Mutations in a minibinder against a Bacillaceae DUF3806 domain-containing protein

The target was a DUF3806 domain-containing protein from Bacillaceae.

Target sequence: MKETKIENKINELCNLATEYASSFNKTLNYSVESITDLEDILDFYSKDLNGNILNKIIRRVKKSGPTENQINSMAHIWGAYLGEVIIRNSDCKIIWCNENVFGDGEIIHLIQDETRLFPIDKVYKRLINGKEDNVVFFYEIAVGSL

Starting binder sequence: KDLPFPDIVILDENGEVTIPISGAALVDILDESELREVAKRFKKKLSIEEVEKKAERAEDNPAAKRFFEKILELMR

Structure prediction before any mutation:
Amino acid sequence: MKETKIENKINELCNLATEYASSFNKTLNYSVESITDLEDILDFYSKDLNGNILNKIIRRVKKSGPTENQINSMAHIWGAYLGEVIIRNSDCKIIWCNENVFGDGEIIHLIQDETRLFPIDKVYKRLINGKEDNVVFFYEIAVGSL
Amino acid sequence: KDLPFPDIVILDENGEVTIPISGAALVDILDESELREVAKRFKKKLSIEEVEKKAERAEDNPAAKRFFEKILELMR
């Protein structure tokens, strides 16, 4: 029952990702190669979010707003896709879970034996920080660490 | 450890974080024994040649390149 709920949520988020990718003339087909297309999409959003410093100051003055909710929504959509690419292209069993890892509340993430991966939070960091949090690099490290 | 929110964690048998793997500064954050454990996992999954290719492709990402080069050193 709990697995069915998270699987449904992930499926909905991935369907949104593939739908939105068509607006970028990208076909997200769950291949490893599609991670490069995902990175291009994230780069576009990151540049829009990290525009000139004045735009960032304006967002802070509003105290909270749809921009934070929009970033979190994008992180879930694109992070769910990234996580599914990892699952579908791995030779080991990796599953989604929603568990408290750090004591700060439940986090939707991936688990394989003693290894946990956080693609949603990685996409969040990619959007906020830029190219230093490149998701292609995340995938490359994940392959070796699993 | 005073690390950014990790991308990947490896837990011990008690469920405690033993190796946090974070973005761009990974090599500068992990100690030698942590890096050796990561290299051991890499060696189990990937050949030396495959990791060499990852380092070459990471030319535009200095942190990733340093990470793969350190992992290569430890795999050898």
């Amino acid at each position: 029952m709990k697995e069915t709920k998270i699987e449904n949520k992930i499926n909905e988020l991935c369907n949104l990702a593939t739908e939105y990718a068509s607006s970028f003339n990208k076909t997200l087909n769950y291949s490893v190669e599609s991670i490069t297309d995902l990175e291009d999409i994230l780069d576009f959003y990151s540049k829009d979010l990290n525009g000139n410093i004045l735009n960032k100051i304006i967002r802070r003055v509003k105290k909270s707003g749809p921009t934070e909710n929009q970033i979190n929504s994008m992180a879930h959509i694109w992070g769910a896709y990234l996580g599914e690419v990892i699952i579908r292209n791995s030779d080991c069993k990796i599953i989604w879970c929603n568990e408290n890892v750090f004591g700060d509340g439940e986090i939707i993430h991936l688990i394989q034996d003693e290894t946990r991966l956080f693609p949603i939070d990685k996409v969040y960091k990619r959007l906020i920080n830029g190219k230093e949090d490149n998701v292609v690099f995340f995938y490359e490290i994940a392959v070796g660490s699993l | 450890k005073d690390l950014p929110f990790p991308d990947i964690v490896i837990l011990d048998e008690n469920g405690e974080v033993t190796i946090p793997i974070s973005g761009a500064a990974l090599v500068d954050i992990l100690d030698e024994s942590e890096l050796r454990e990561v290299a051991k996992r890499f060696k189990k999954k990937l050949s030396i040649e495959e990791v060499e290719k990852k380092a070459e492709r990471a030319e535009d990402n200095p942190a990733a390149k340093r990470f793969f080069e350190k992992i290569l050193e430890l795999m050898r």

Every structure and every effect on binding described here was predicted by computation, not measured.

1. The first trial applied D7N+F67L to the starting binder, the initial template. D7, on the binder's first strand, paired through its backbone with target F118, lay against K122 and F138, and formed salt bridges with K122 and K125, although the like-charged D133 was close. F67, in the binder's third helix, rested on target I141. Predicted affinity fell sharply, and the template was kept. The variant could not be placed reliably on the target. Losing the charge that matched the lysines is a plausible cause, but the two mutations were not separated.

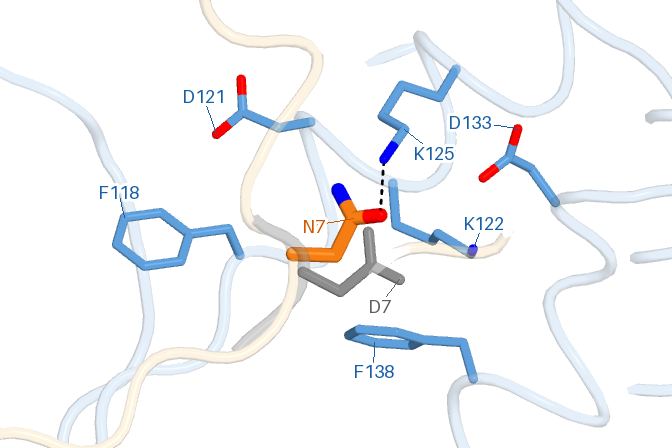
D7N near target F118, K122, K125 and D133, with the old side chain in gray, the new one in orange and target residues in blue. Each close-up shows one of several predicted models, with close polar atoms joined by dashes; the description keeps to bonds found in a majority of the models.

2. F5S replaced a binder loop residue that lay against target F102, I107, F118 and D121 and made a backbone hydrogen bond to K125. The variant ranked about level with the template and was not adopted. Serine kept the hydrogen bond but lost all the packing, so the ring apparently contributed less than its contacts suggested.

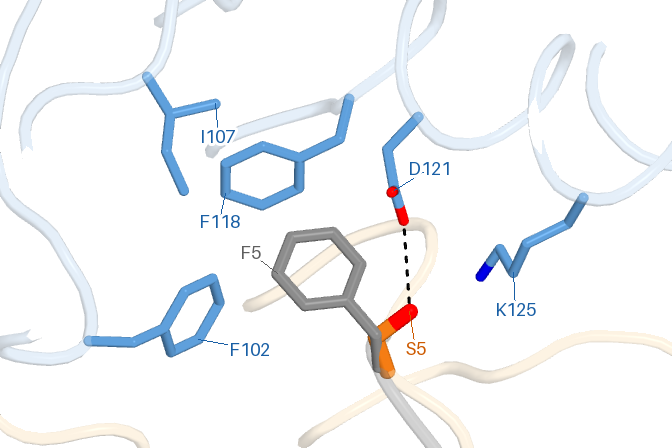
F5S with target F102, I107, F118, D121 and K125.

3. V9E+L11A changed two residues of the binder's first strand. V9 touched target F102, R116 and F118 and shared a backbone hydrogen bond with R116, while L11 paired with the backbone of E114 and leaned on R116. The combination was computed to be unfavorable and was dropped. No dependable binding geometry emerged. A carboxylate beside aromatic rings could be costly, as could shortening the leucine, and either might have unsettled the strand pairing.

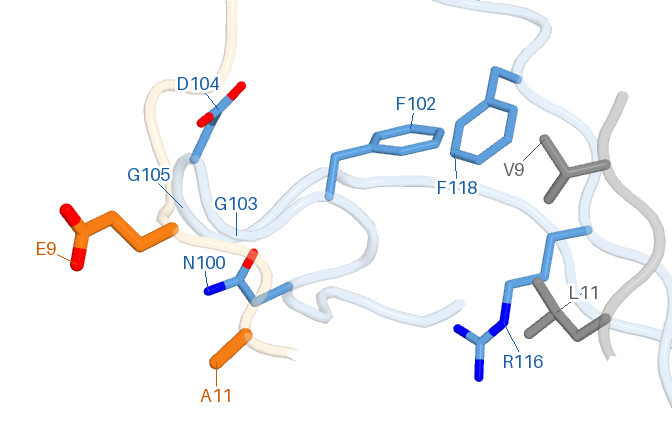
V9E+L11A laid onto the template's pose, near target F102, R116 and F118.

4. N61F altered the loop before the binder's third helix, where the asparagine only grazed target K131, N134 and F137. This mutation was expected to enhance affinity, and the variant became the template. The new ring settled against K131, E132 and F137. Nearby, binder R57 gained a salt bridge with target E140, A58 reached F137, and F68 traded F137 for I141. The phenylalanine probably covered surface that the small polar residue had left open, helped by the adjustments around it.

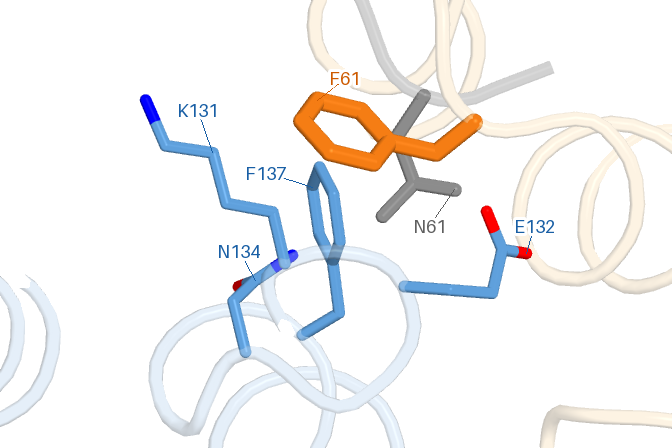
N61F with target K131, E132, N134 and F137.

5. L11Y returned to the strand leucine that paired with target E114 and rested its side chain on R116. The variant ranked lower, so leucine stayed. Tyrosine preserved the backbone hydrogen bond but lay against E114 instead of R116. Leucine may simply fit the aliphatic stem of that arginine better than a bulky ring does.

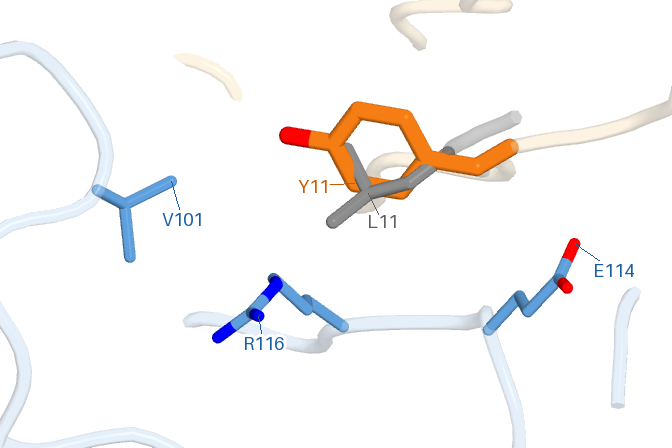
L11Y with target V101, E114 and R116.

6. R57N removed the arginine in the binder's second helix that formed a salt bridge with target E140. Predicted affinity hardly moved, and the template stood. The asparagine lost the bridge and only brushed F137. That ion pair therefore seemed dispensable, and was unlikely to have been the main benefit of N61F.

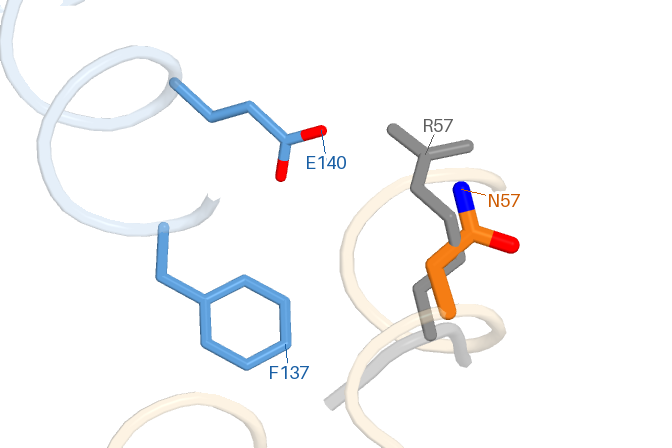
R57N with target F137 and E140.

7. F42S changed a residue in the binder's first helix that lay against target I141 and G144 and shared a backbone hydrogen bond with G144. It was strongly disfavored by the calculation and was discarded. The modelled complex was too uncertain to assign contacts. A glycine in a target helix leaves room for a large side chain to approach closely, and serine presumably left that space empty. The ring may also have supported the binder's own core.

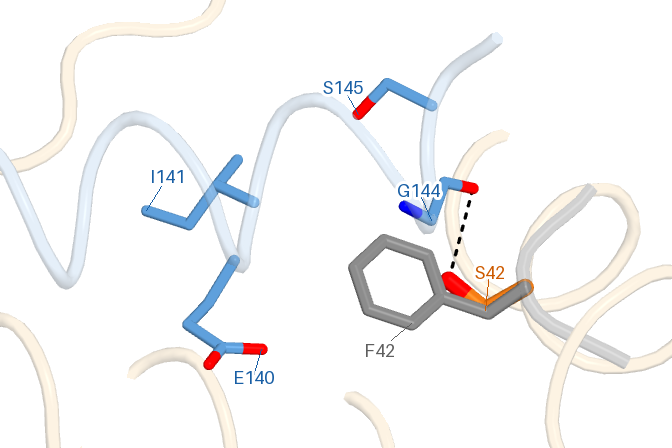
F42S with target E140, I141, G144 and S145.

8. V9F+R41Y combined a strand mutation with one in the binder's first helix. V9 sat against target F102, R116 and F118. R41 formed a salt bridge with E114, hydrogen-bonded to T115 and the backbone of S145, and also lay against S145. The pair ranked far lower and was not kept. Its position on the target was unresolved. Crowding at position 9 and loss of the arginine's polar network were both possible causes, which this trial could not distinguish.

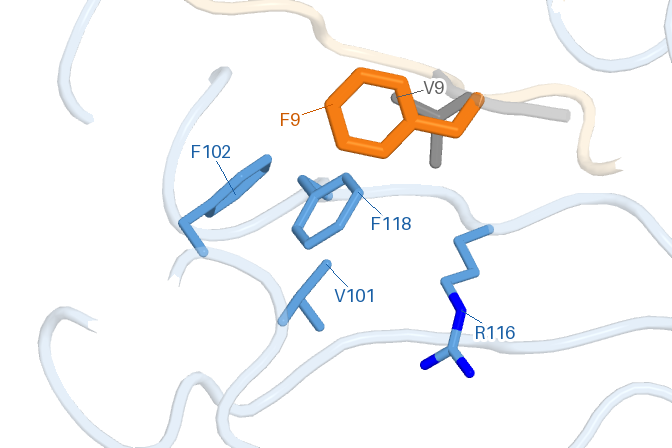
V9F with target V101, F102, R116 and F118.

9. R41K+K54R exchanged basic residues in the binder's first and second helices. R41 linked target E114, T115 and S145, while K54 lay against E140. Predicted affinity fell, leaving the template unchanged. R54 still touched E140, but K41 retained only the packing with S145, without the salt bridge or hydrogen bonds. The contacts pointed toward position 41, where lysine lacks the spread of donors on a guanidinium group, although neither mutation was tested alone.

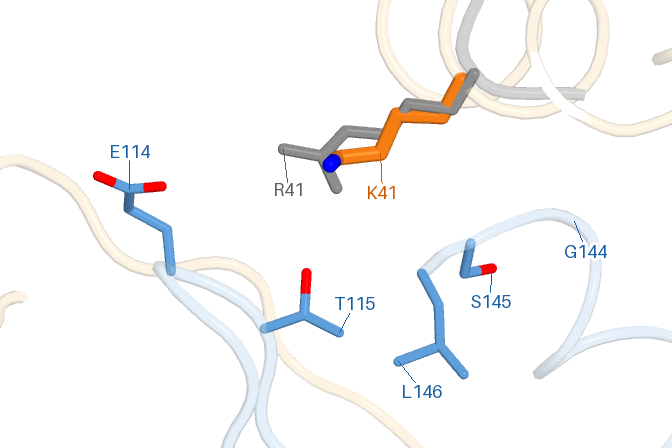
R41K with target E114, T115, G144, S145 and L146.

10. G23Q+A24R lengthened two binder loop residues that had no consistent contact with the target. The calculation favored the pair, and both were carried into the new template. Q23 hydrogen-bonded to target K122 and the backbones of E132 and N134, and touched D133 and I141. R24 lay along E132 and D133 and formed a salt bridge with D133. Long polar side chains evidently suited this acidic target loop, though the credit could not be divided between them.

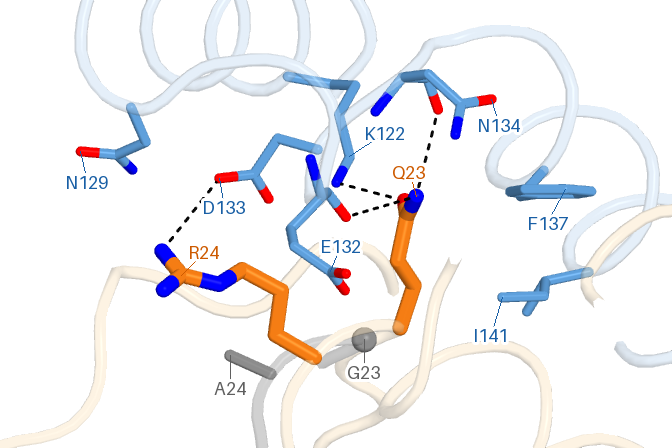
G23Q+A24R with target K122, E132, D133, N134 and I141.

11. A64L enlarged a residue in the binder's third helix that touched target F137. The mutation was expected to reduce affinity, and alanine was retained. Leucine reached both F137 and I141, and binder I8 picked up F138, but binder Q23 and F67 lost contact with I141. The larger side chain may have displaced its neighbors on an already occupied surface.

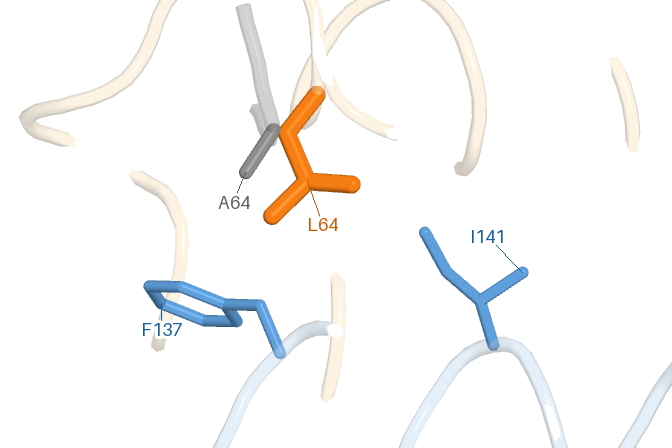
A64L with target F137 and I141.

12. F61M replaced the binder loop ring that rested on target K131, E132 and F137. The variant ranked lower and was set aside. Methionine made only a glancing contact with N134, while binder F68 regained F137. Since neither asparagine nor methionine engaged this patch well, the site appeared to need a broad, rigid ring rather than hydrophobicity alone.

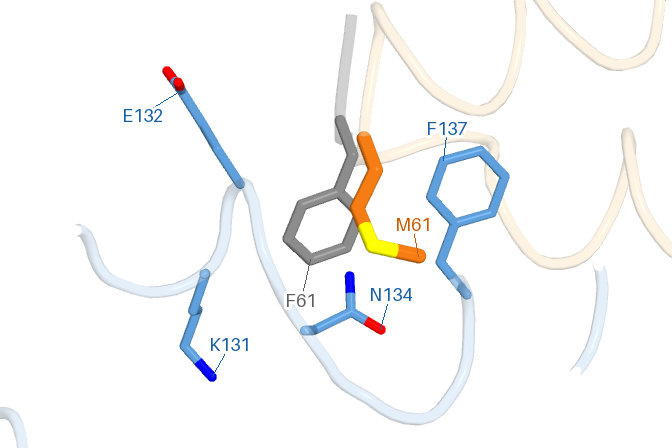
F61M with target K131, E132, N134 and F137.

13. F67I changed the binder's third-helix residue that lay on target I141. It was computed to be about neutral and was not carried forward. Isoleucine kept that contact, while binder I8 exchanged S145 for F138 and Q23 gained F137. An aliphatic side chain seemed sufficient here. That made D7N the likelier culprit in the first trial, although leucine itself was never tried alone at position 67.

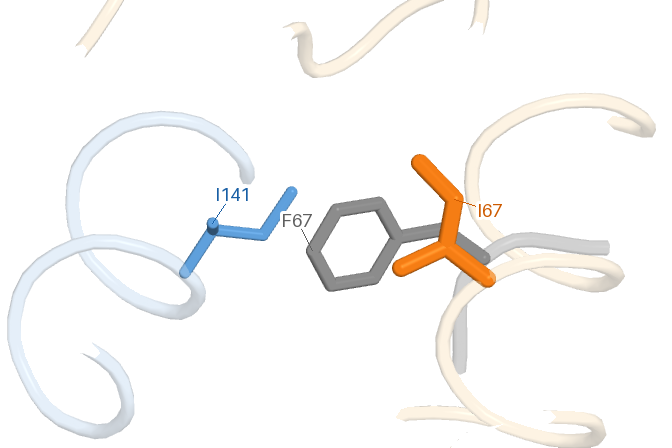
F67I with target I141.

14. K45R altered a lysine in the binder's first helix that made only faint contact with target D91, C92, V143, G144 and L146. The two designs ranked about equally, and lysine stayed. Arginine skimmed the same residues apart from D91, consistent with a peripheral position that accepts either basic side chain.

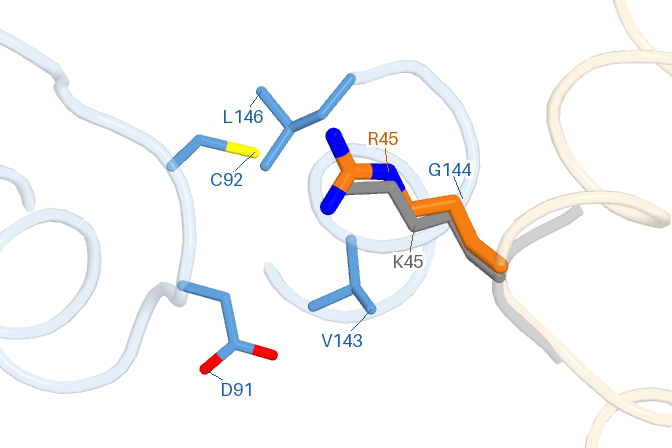
K45R with target D91, C92, V143, G144 and L146.

15. R41Y, now on its own, replaced the binder arginine that tied together target E114, T115 and S145. Predicted affinity dropped steeply, and the template was kept. Tyrosine hydrogen-bonded to E114 and touched E114 and S145, but the salt bridge and the bonds to T115 and the S145 backbone were gone. Together with the lysine variant, this suggested a need for both arginine's charge and its hydrogen-bonding geometry. R41Y alone could also have accounted for the result of trial 8.

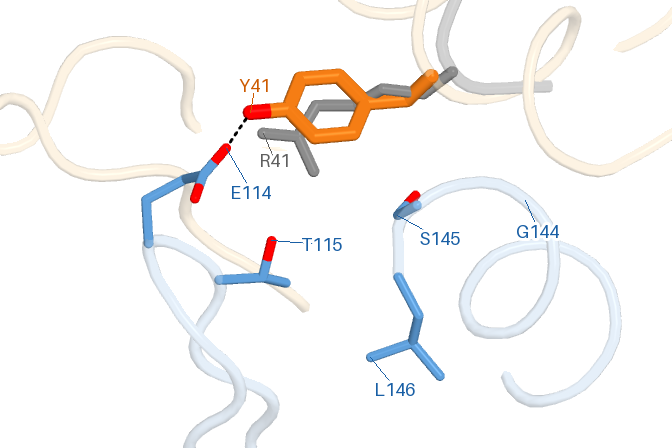
R41Y with target E114, T115, G144, S145 and L146.

16. K54M removed the charge from a residue in the binder's second helix that lay against target E140. The mutation was computed to be favorable, and the variant became the template. Methionine touched the same glutamate, while binder I8 gained F138 and Q23 lost I141. These contacts did not clearly explain the gain. The lysine no longer formed the salt bridge it had in the starting design, so a neutral chain may have offered similar packing at a lower desolvation cost.

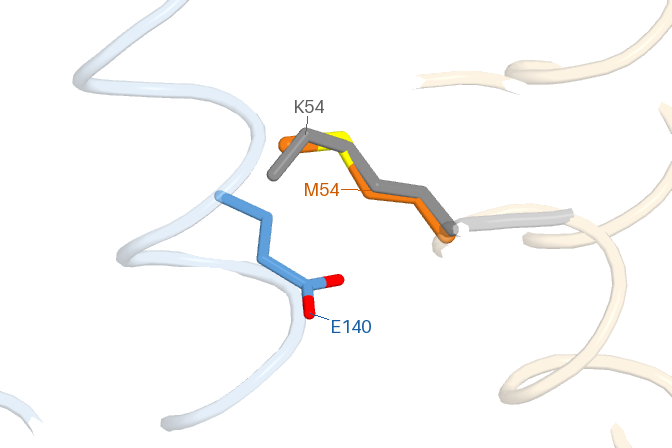
K54M with target E140.

17. L46Y changed the loop residue after the binder's first helix, which touched target V143. Predicted affinity was essentially unchanged, and leucine was retained. Tyrosine lay against E140, V143 and G144 and hydrogen-bonded to the backbone of E140. Binder K45 gained G144 but lost a hydrogen bond to the L146 backbone, and I8 lost S145. The gains and losses may have cancelled.

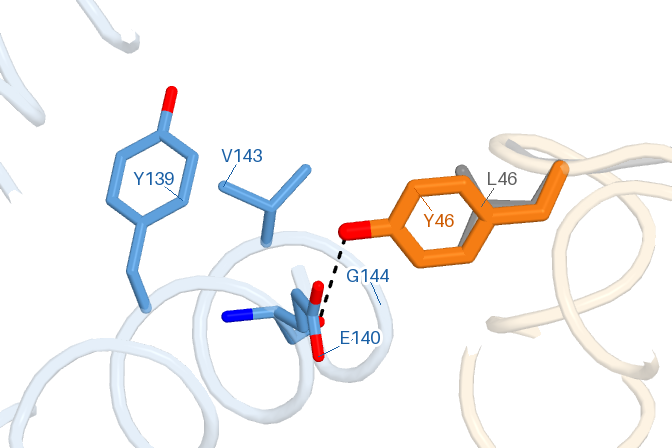
L46Y with target Y139, E140, V143 and G144.

The best design carried G23Q+A24R+K54M+N61F. It ranked far higher than the starting binder, and its interface was predicted with confidence.

Final binder sequence: KDLPFPDIVILDENGEVTIPISQRALVDILDESELREVAKRFKKKLSIEEVEKMAERAEDFPAAKRFFEKILELMR

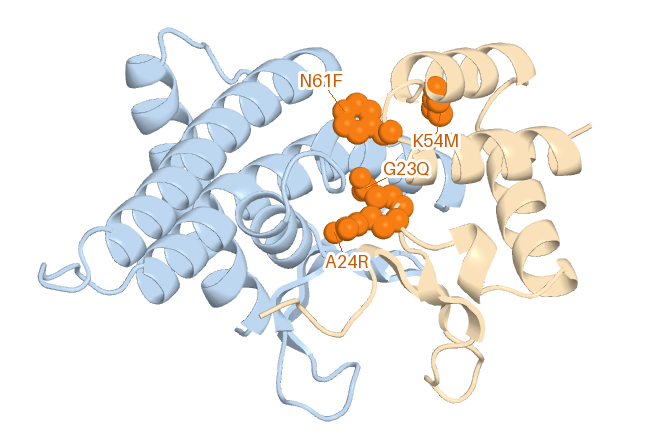
The final complex, with the target in pale blue, the binder in pale orange and side chains that differ from the start as orange spheres.

The predictions favored a binder whose first strand paired with the target from E114 to F118, while its helices covered the target helix running from F137 to S145. The clearest needs were arginine at binder position 41, for target E114, T115 and S145, and a large hydrophobic side chain such as F42 over I141 and G144. On the strand, leucine was preferred to tyrosine at position 11. The acidic D7 and compact V9 also looked worth keeping, though they were changed only in pairs, and I8 made nonpolar contacts that were never tested.

The predicted gains came from an aromatic ring at binder position 61 against target K131, E132 and F137, the polar pair Q23 and R24 reaching the loop around D133, and a neutral methionine at position 54 beside E140. Binder positions 5, 45, 46, 57 and 67 tolerated the single substitutions tried. The calculations argued against replacing R41, shrinking F42, giving up the ring at 61 or adding bulk at 11 and 64, and an extra contact did not by itself raise predicted affinity.